# Reworking a minibinder against a DUF3179 protein

The binder covers a surface of aromatic side chains mixed with charged ones, formed by strands, a helix and loops of a DUF3179 domain-containing protein from Gammaproteobacteria. All structures and binding outcomes here are computed predictions, not measurements.

Target sequence: MFNTPFNDIRLKNKQEVLALRFAGAPKNQLAIDTQFLIENPLYTNKVGQQKLIVLTDNTGANRVYDPEEVLLIHYDQDTTLTDNKGNRWLLTEGALTAADGKQLKRLPYHRAFWFGWYATYPNTRLIK

Starting binder, 64 residues: MSFILLLRDPYEEFYFEIDFDDGYDLKDVQEQVLEELKKNGLEHQEEYVKEFFKKFMEILESDD

Modelled complex:
Amino acid sequence: MFNTPFNDIRLKNKQEVLALRFAGAPKNQLAIDTQFLIENPLYTNKVGQQKLIVLTDNTGANRVYDPEEVLLIHYDQDTTLTDNKGNRWLLTEGALTAADGKQLKRLPYHRAFWFGWYATYPNTRLIK
Amino acid sequence: MSFILLLRDPYEEFYFEIDFDDGYDLKDVQEQVLEELKKNGLEHQEEYVKEFFKKFMEILESDD
Repeated sequence: MFNTPFNDIRLKNKQEVLALRFAGAPKNQLAIDTQFLIENPLYTNKVGQQKLIVLTDNTGANRVYDPEEVLLIHYDQDTTLTDNKGNRWLLTEGALTAADGKQLKRLPYHRAFWFGWYATYPNTRLIK
Repeated sequence: MSFILLLRDPYEEFYFEIDFDDGYDLKDVQEQVLEELKKNGLEHQEEYVKEFFKKFMEILESDD
């Protein structure tokens, strides 16, 4: 008989989260309420030492990229981003691409119900 | 939609990423996971997997 907790009051059980973990940071996890991402379509965080940016387009679709040293300051919620130096970046499924060909790669993520993520990673960070 | 089933065999962690959509039967997925336990020498985790799927399905099917 196992006592795995599935309930946490920070979110309703079936609230959907965008959830992240990386093999290089096995003790660090991050869950982000998808409603928060709708309200924050250009969102930056990190998991362990892995920086990440979550982009939410005008249909609500989420994409996650490694920003490296680039500071993105504007996203039109379609395909165009601008960094703090005025450079434009094109959003594609695989990368954000600058005019000079530099690319910021896509990062993997999970779309999950809160209760399912919490059951496996009860010490996850949660952004809501 | 997905979730991760994490099994801890004293010195290692084993991860199973479980995808499910409206067309997936979680009982069938559970059987596939139990077969993978045998292939990976994790038969001792069978009861944990069964209980996890039981609780997961109960919550998934509840109204809140």

The binder's first strand pairs with target R111, its second strand reaches target R21, and its second helix lies against target F6 and F115. Each step makes replacements in the incumbent, the best binder so far.

## Step 1: L26→V/N40→R

Both positions lie in the first helix, without steady target contact. After these replacements, the binder is predicted to hold the target far more loosely than the incumbent does. No reliable pose emerges, possibly because the binder's own fold is disturbed.

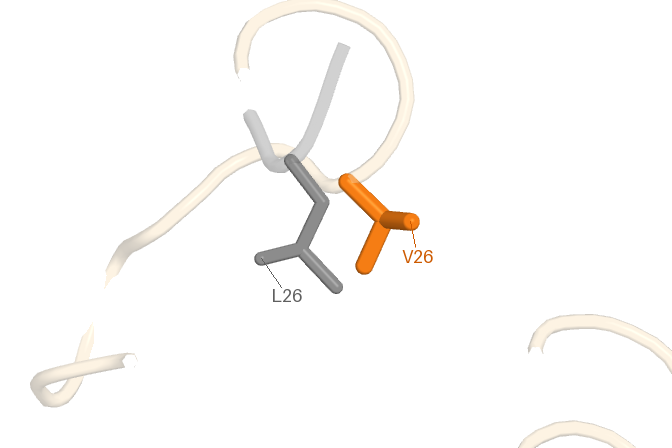
L26→V has no target residue near enough to draw; close-ups show old side chains gray, new ones orange and target residues blue. Throughout, dashed lines are the polar contacts of just the one model drawn; the discussion ignores those that don't recur across predictions.

## Step 2: F3→L/Y15→E

First-strand F3 has no steady contact, while second-strand Y15 packs against and hydrogen-bonds to target R21. The predicted affinity exceeds the incumbent's, and both replacements carry forward. E15 forms a salt bridge with R21, and L3 grazes target G116 and T120. Charge pairing plausibly helps, though neither replacement is isolated.

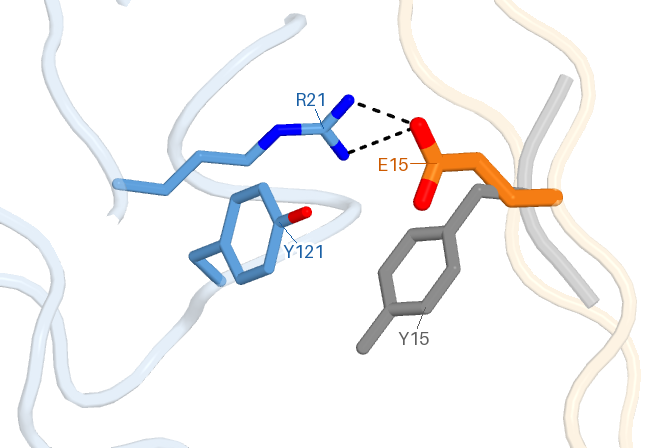
Y15→E beside target R21 and Y121.

## Step 3: S2→I/L60→Y

First-strand S2 touches target H110 and pairs with R111's backbone; second-helix L60 contacts target K14, F113 and F115. On this prediction, binding would be about the same, so the incumbent stays. I2 keeps serine's contacts and Y60 loses only F115. Both backbone hydrogen bonds survive, perhaps cushioning the change.

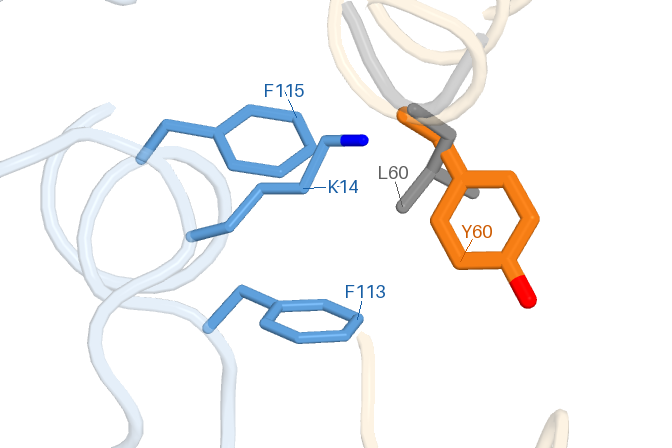
L60→Y beside target K14, F113 and F115.

## Step 4: E15→W/K55→N

E15 pairs with target R21, and second-helix K55 rests on target F2 and F6. The modelled binder holds on far more loosely than the incumbent and has no dependable pose. Tryptophan lacks the negative charge and asparagine lacks lysine's long hydrocarbon stem; either loss could matter.

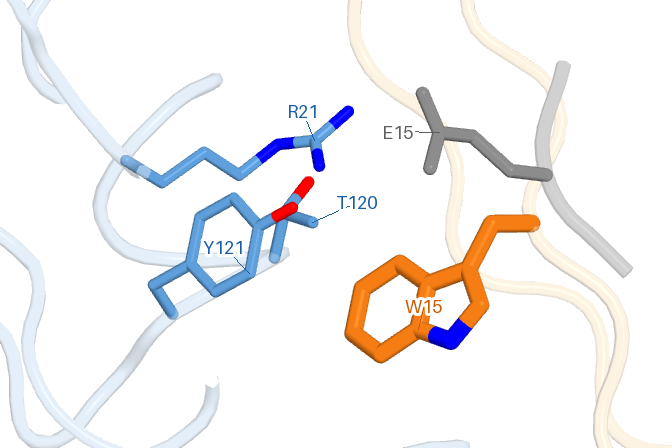
E15→W beside target R21, T120 and Y121.

## Step 5: M1→R/F52→L

Binder M1 lies across target E16, R111, A112 and F113; second-helix F52 meets target F2 and F6. The computed affinity trails the incumbent's by a wide margin, and placement is uncertain. Arginine may be repelled by R111, or leucine may fill the aromatic patch poorly.

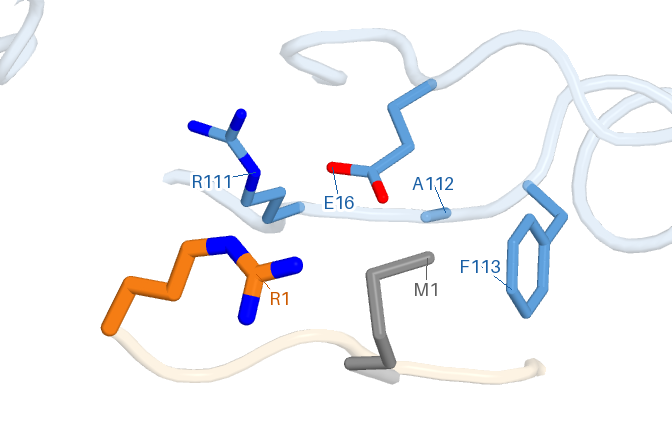
M1→R, laid onto the earlier pose, beside target E16, R111, A112 and F113.

## Step 6: F52→T/S62→E

F52 sits against target F2 and F6, and loop residue S62 has a backbone hydrogen bond to target K14. On this prediction, binding would be much weaker. No convincing pose forms. Losing the F52 ring, as in step 5, is the suspected cause.

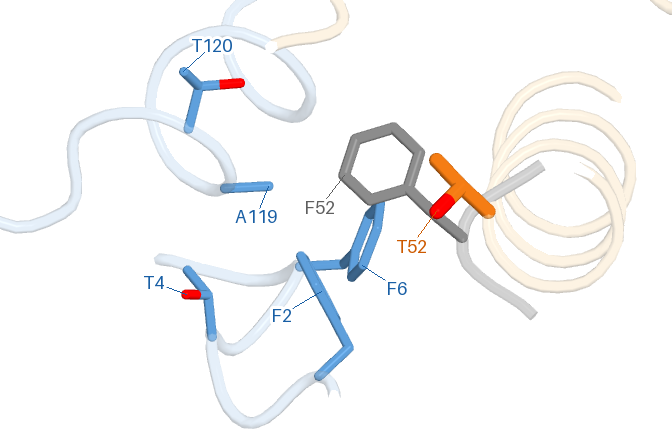
F52→T beside target F2, F6 and A119.

## Step 7: L3→Y/Y48→F

L3 grazes target G116 and T120; second-helix Y48 touches target F2 and hydrogen-bonds to T4. The binder is expected to hold on far more loosely than the incumbent. Y3 takes over target E16, A112 and F113 from binder M1, while F48 loses the T4 bond. The strand rearrangement or the missing hydroxyl could be responsible.

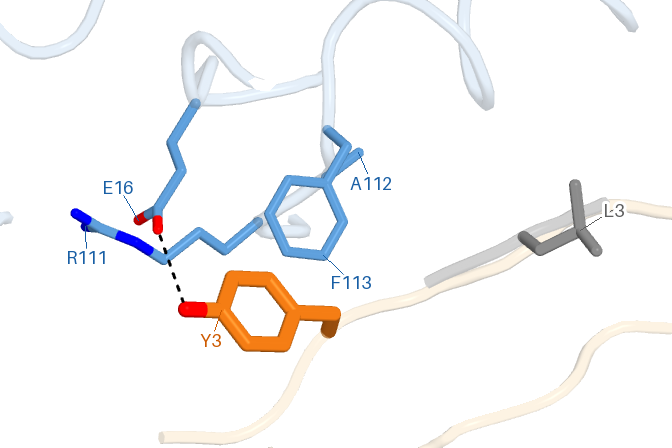
L3→Y beside target E16, R111, A112 and F113, with the old binder laid onto the new pose.

## Step 8: L6→I/D19→Y

First-strand L6 touches target T120 and Y121; second-strand D19 has no steady contact. The predicted affinity exceeds the incumbent's, and both replacements are kept. I6 additionally reaches target R21 and W117 and makes a backbone hydrogen bond to T120, while Y19 brushes target H110. Binder L3 displaces M1 at target E16 and A112. Isoleucine's preference for strands may favor this seating, though Y19 could contribute.

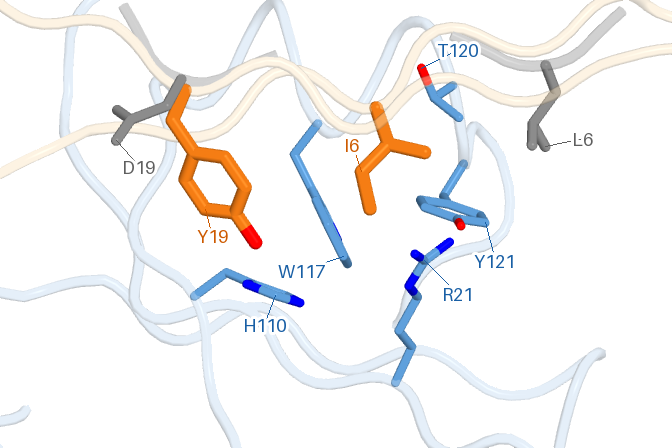
L6→I/D19→Y beside target R21, H110, W117, T120 and Y121, with the old binder laid onto the new pose.

## Step 9: S2→I/L60→F

S2 now only grazes target R111, and L60 contacts target K14 and F113. On this prediction, binding would be much weaker. Both new residues keep those contacts, leaving the loss unexplained.

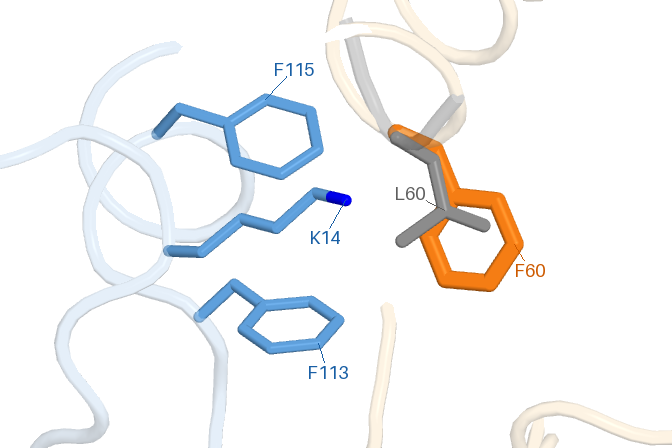
L60→F beside target K14, F113 and F115.

## Step 10: S2→I/I59→V

S2 brushes target R111; second-helix I59 nestles against target F6, N13 and F115. The modelled grip is far looser than the incumbent's. V59 keeps its partners, but binder Y48 loses its bond to target T4, and F52 leaves target A119. The shorter side chain may shift the helix.

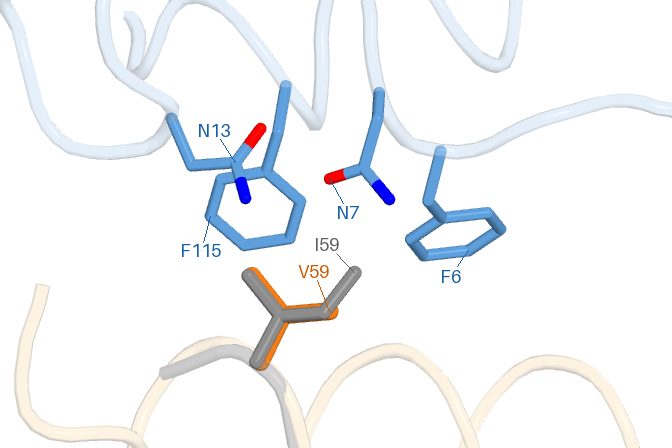
I59→V beside target F6, N13 and F115.

## Step 11: R8→K/F52→E

First-strand R8 touches target T120, and F52 meets target F2, T4, F6 and A119. The computed affinity falls far below the incumbent's. K8 retains its contact, whereas E52 has no steady partner. A carboxylate probably suits this largely nonpolar patch poorly.

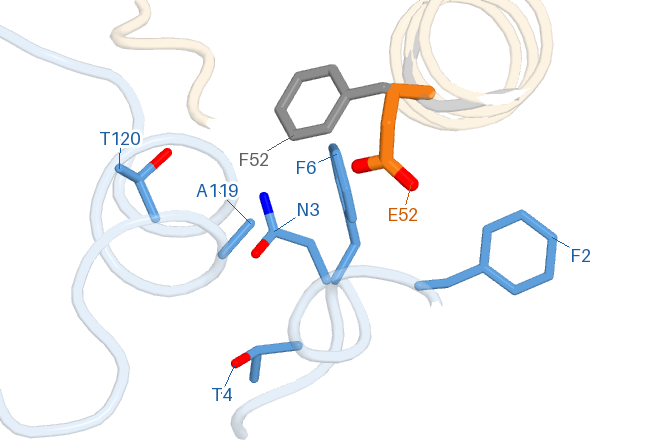
F52→E beside target F2, T4, F6 and A119.

## Step 12: E15→T/D63→S

E15 pairs with target R21; D63, in the terminal loop, has no steady contact. On this prediction, binding would be weaker. Neither new residue engages the target, pointing to the lost salt bridge as the likely cost.

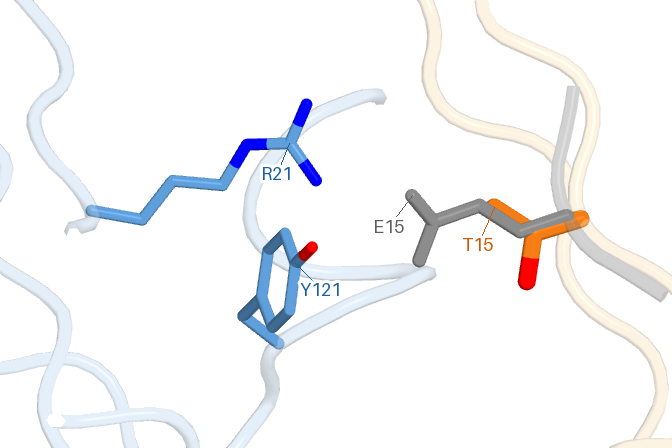
E15→T beside target R21 and Y121.

## Step 13: E17→D/F20→I

On the second strand, E17 forms a salt bridge with target R21 and F20 leans on target F113. The binder is predicted to hold on more loosely than the incumbent. D17 keeps the bridge but I20 loses contact, suggesting that ring-to-ring packing matters.

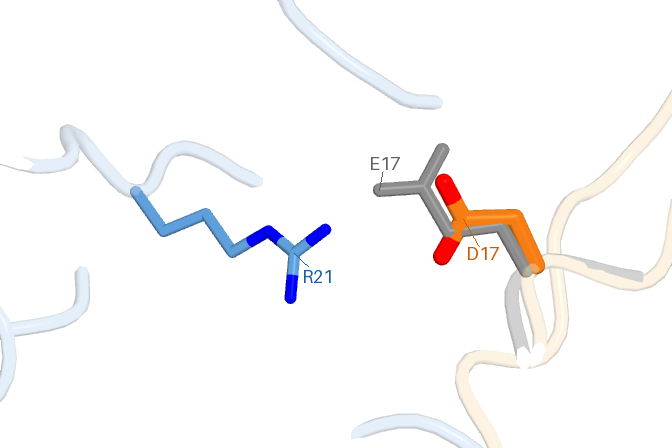
E17→D beside target R21.

## Step 14: I4→K/E61→D

First-strand I4 touches target H110 and pairs with R111's backbone; second-helix E61 grazes target K14. The expected affinity trails the incumbent's. These contacts persist, but binder I6 loses target W117, and binder R8 approaches target R21. Lost packing and like-charge repulsion may both contribute.

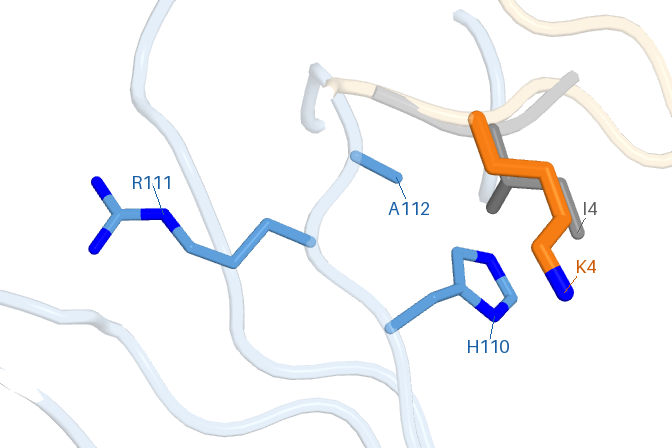
I4→K beside target H110, R111 and A112.

## Step 15: L7→S/D64→Q

First-strand L7 has no steady contact, and terminal D64 rests against target K14. On this prediction, binding would be much weaker. The binder cannot be placed reliably; serine may undermine its fold, or K14 may miss the neighboring negative charge.

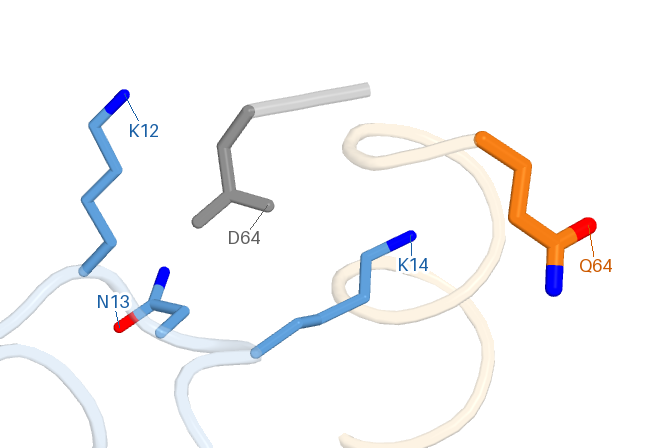
D64→Q, laid onto the earlier pose, beside target K12, N13 and K14.

## Step 16: L3→H/Y19→Q

L3 covers target E16, R111, A112 and F113, while Y19 brushes target H110. The modelled binder holds on about as tightly as the incumbent, which stays. H3 keeps the packing and adds a hydrogen bond to E16; Q19 loses contact. Small gains and losses may cancel.

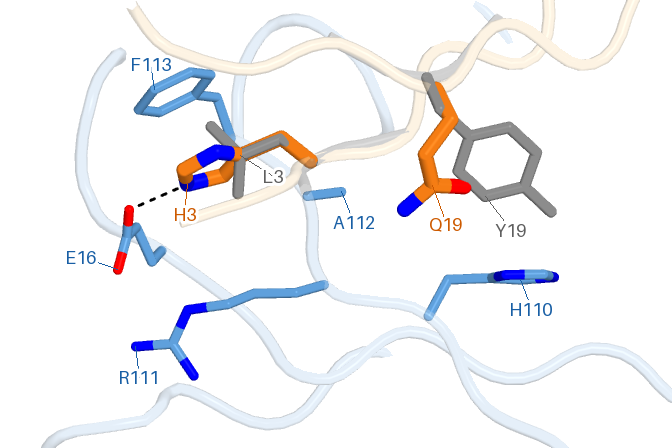
L3→H/Y19→Q beside target E16, H110, R111 and F113.

## Step 17: Y48→D/F56→Y

On the second helix, Y48 contacts target F2 and T4, and F56 meets target F6 and F115. The predicted affinity trails the incumbent's. D48 loses the T4 hydrogen bond and Y56 loses F6, which new contacts near the target's N-terminus apparently fail to offset.

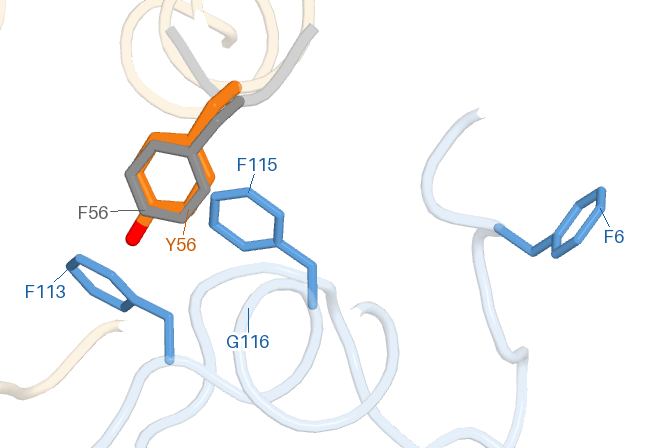
F56→Y beside target F6, F113, F115 and G116.

## Step 18: S2→R/S62→H

S2 grazes target R111, and S62 has a backbone hydrogen bond to target K14. On this prediction, binding would be much weaker. Without a trustworthy pose, repulsion between the new arginine and R111 is only a guess.

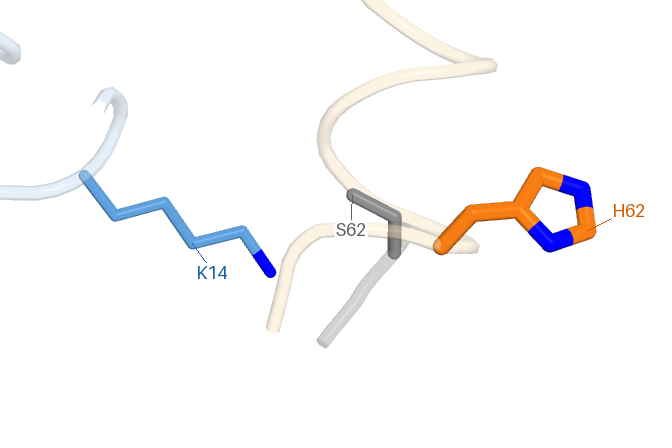
S62→H beside target K14.

## Step 19: S2→I/V29→G

S2 lightly contacts target R111; first-helix V29 has no steady contact. The binder is predicted to hold on more tightly than the incumbent, and both replacements are kept. I2 packs against target H110 and pairs with R111's backbone, while binder M1 reclaims its site from L3. G29 remains off the interface. Since S2→I accompanies no gain in steps 3, 9 and 10, its effect may depend on the other replacement.

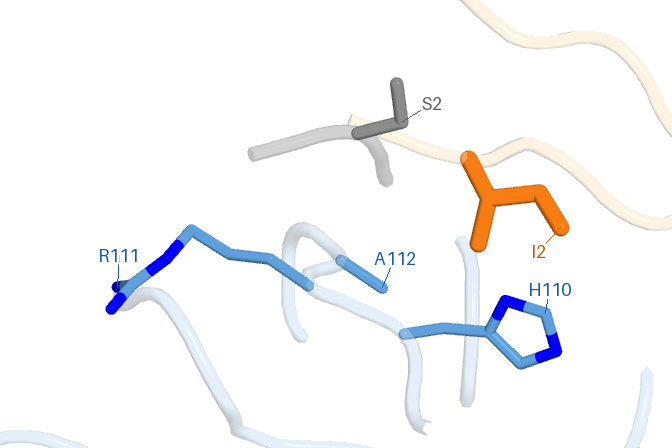
S2→I beside target H110, R111 and A112, with the old binder laid onto the new pose.

## The resulting design

The best design comes from step 19 and carries S2→I/F3→L/L6→I/Y15→E/D19→Y/V29→G. It is predicted to bind far better than the start, with a confidently modelled interface.

Final sequence: MILILILRDPYEEFEFEIYFDDGYDLKDGQEQVLEELKKNGLEHQEEYVKEFFKKFMEILESDD

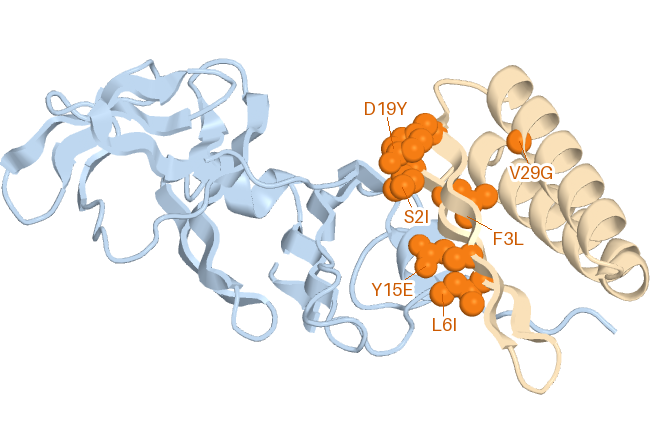
The final complex, with target pale blue, binder pale orange and side chains that differ from the start as orange spheres.

## What this target wants

The predictions favor a nonpolar first strand, with binder M1 over target A112 and F113, I2 paired with target R111, and I4 and I6 covering target W117, T120 and Y121. On the second strand, they favor acidic residues at 15 and 17 facing target R21, and F20 against target F113.

On the second helix, they favor Y48 bonded to target T4, with K55 and the large hydrophobic F52, F56, I59 and L60 covering the target's phenylalanines. Backbone hydrogen bonds at binder positions 60 and 62 hold target K14.

Because replacements come in pairs, single-residue lessons are inferences. The predictions argue most consistently against shrinking or charging F52 and removing the acid at 15. They also discourage losing Y48's hydroxyl or adding positive charge at binder positions 1, 2 and 4, and show that residues off the interface are not automatically safe to replace.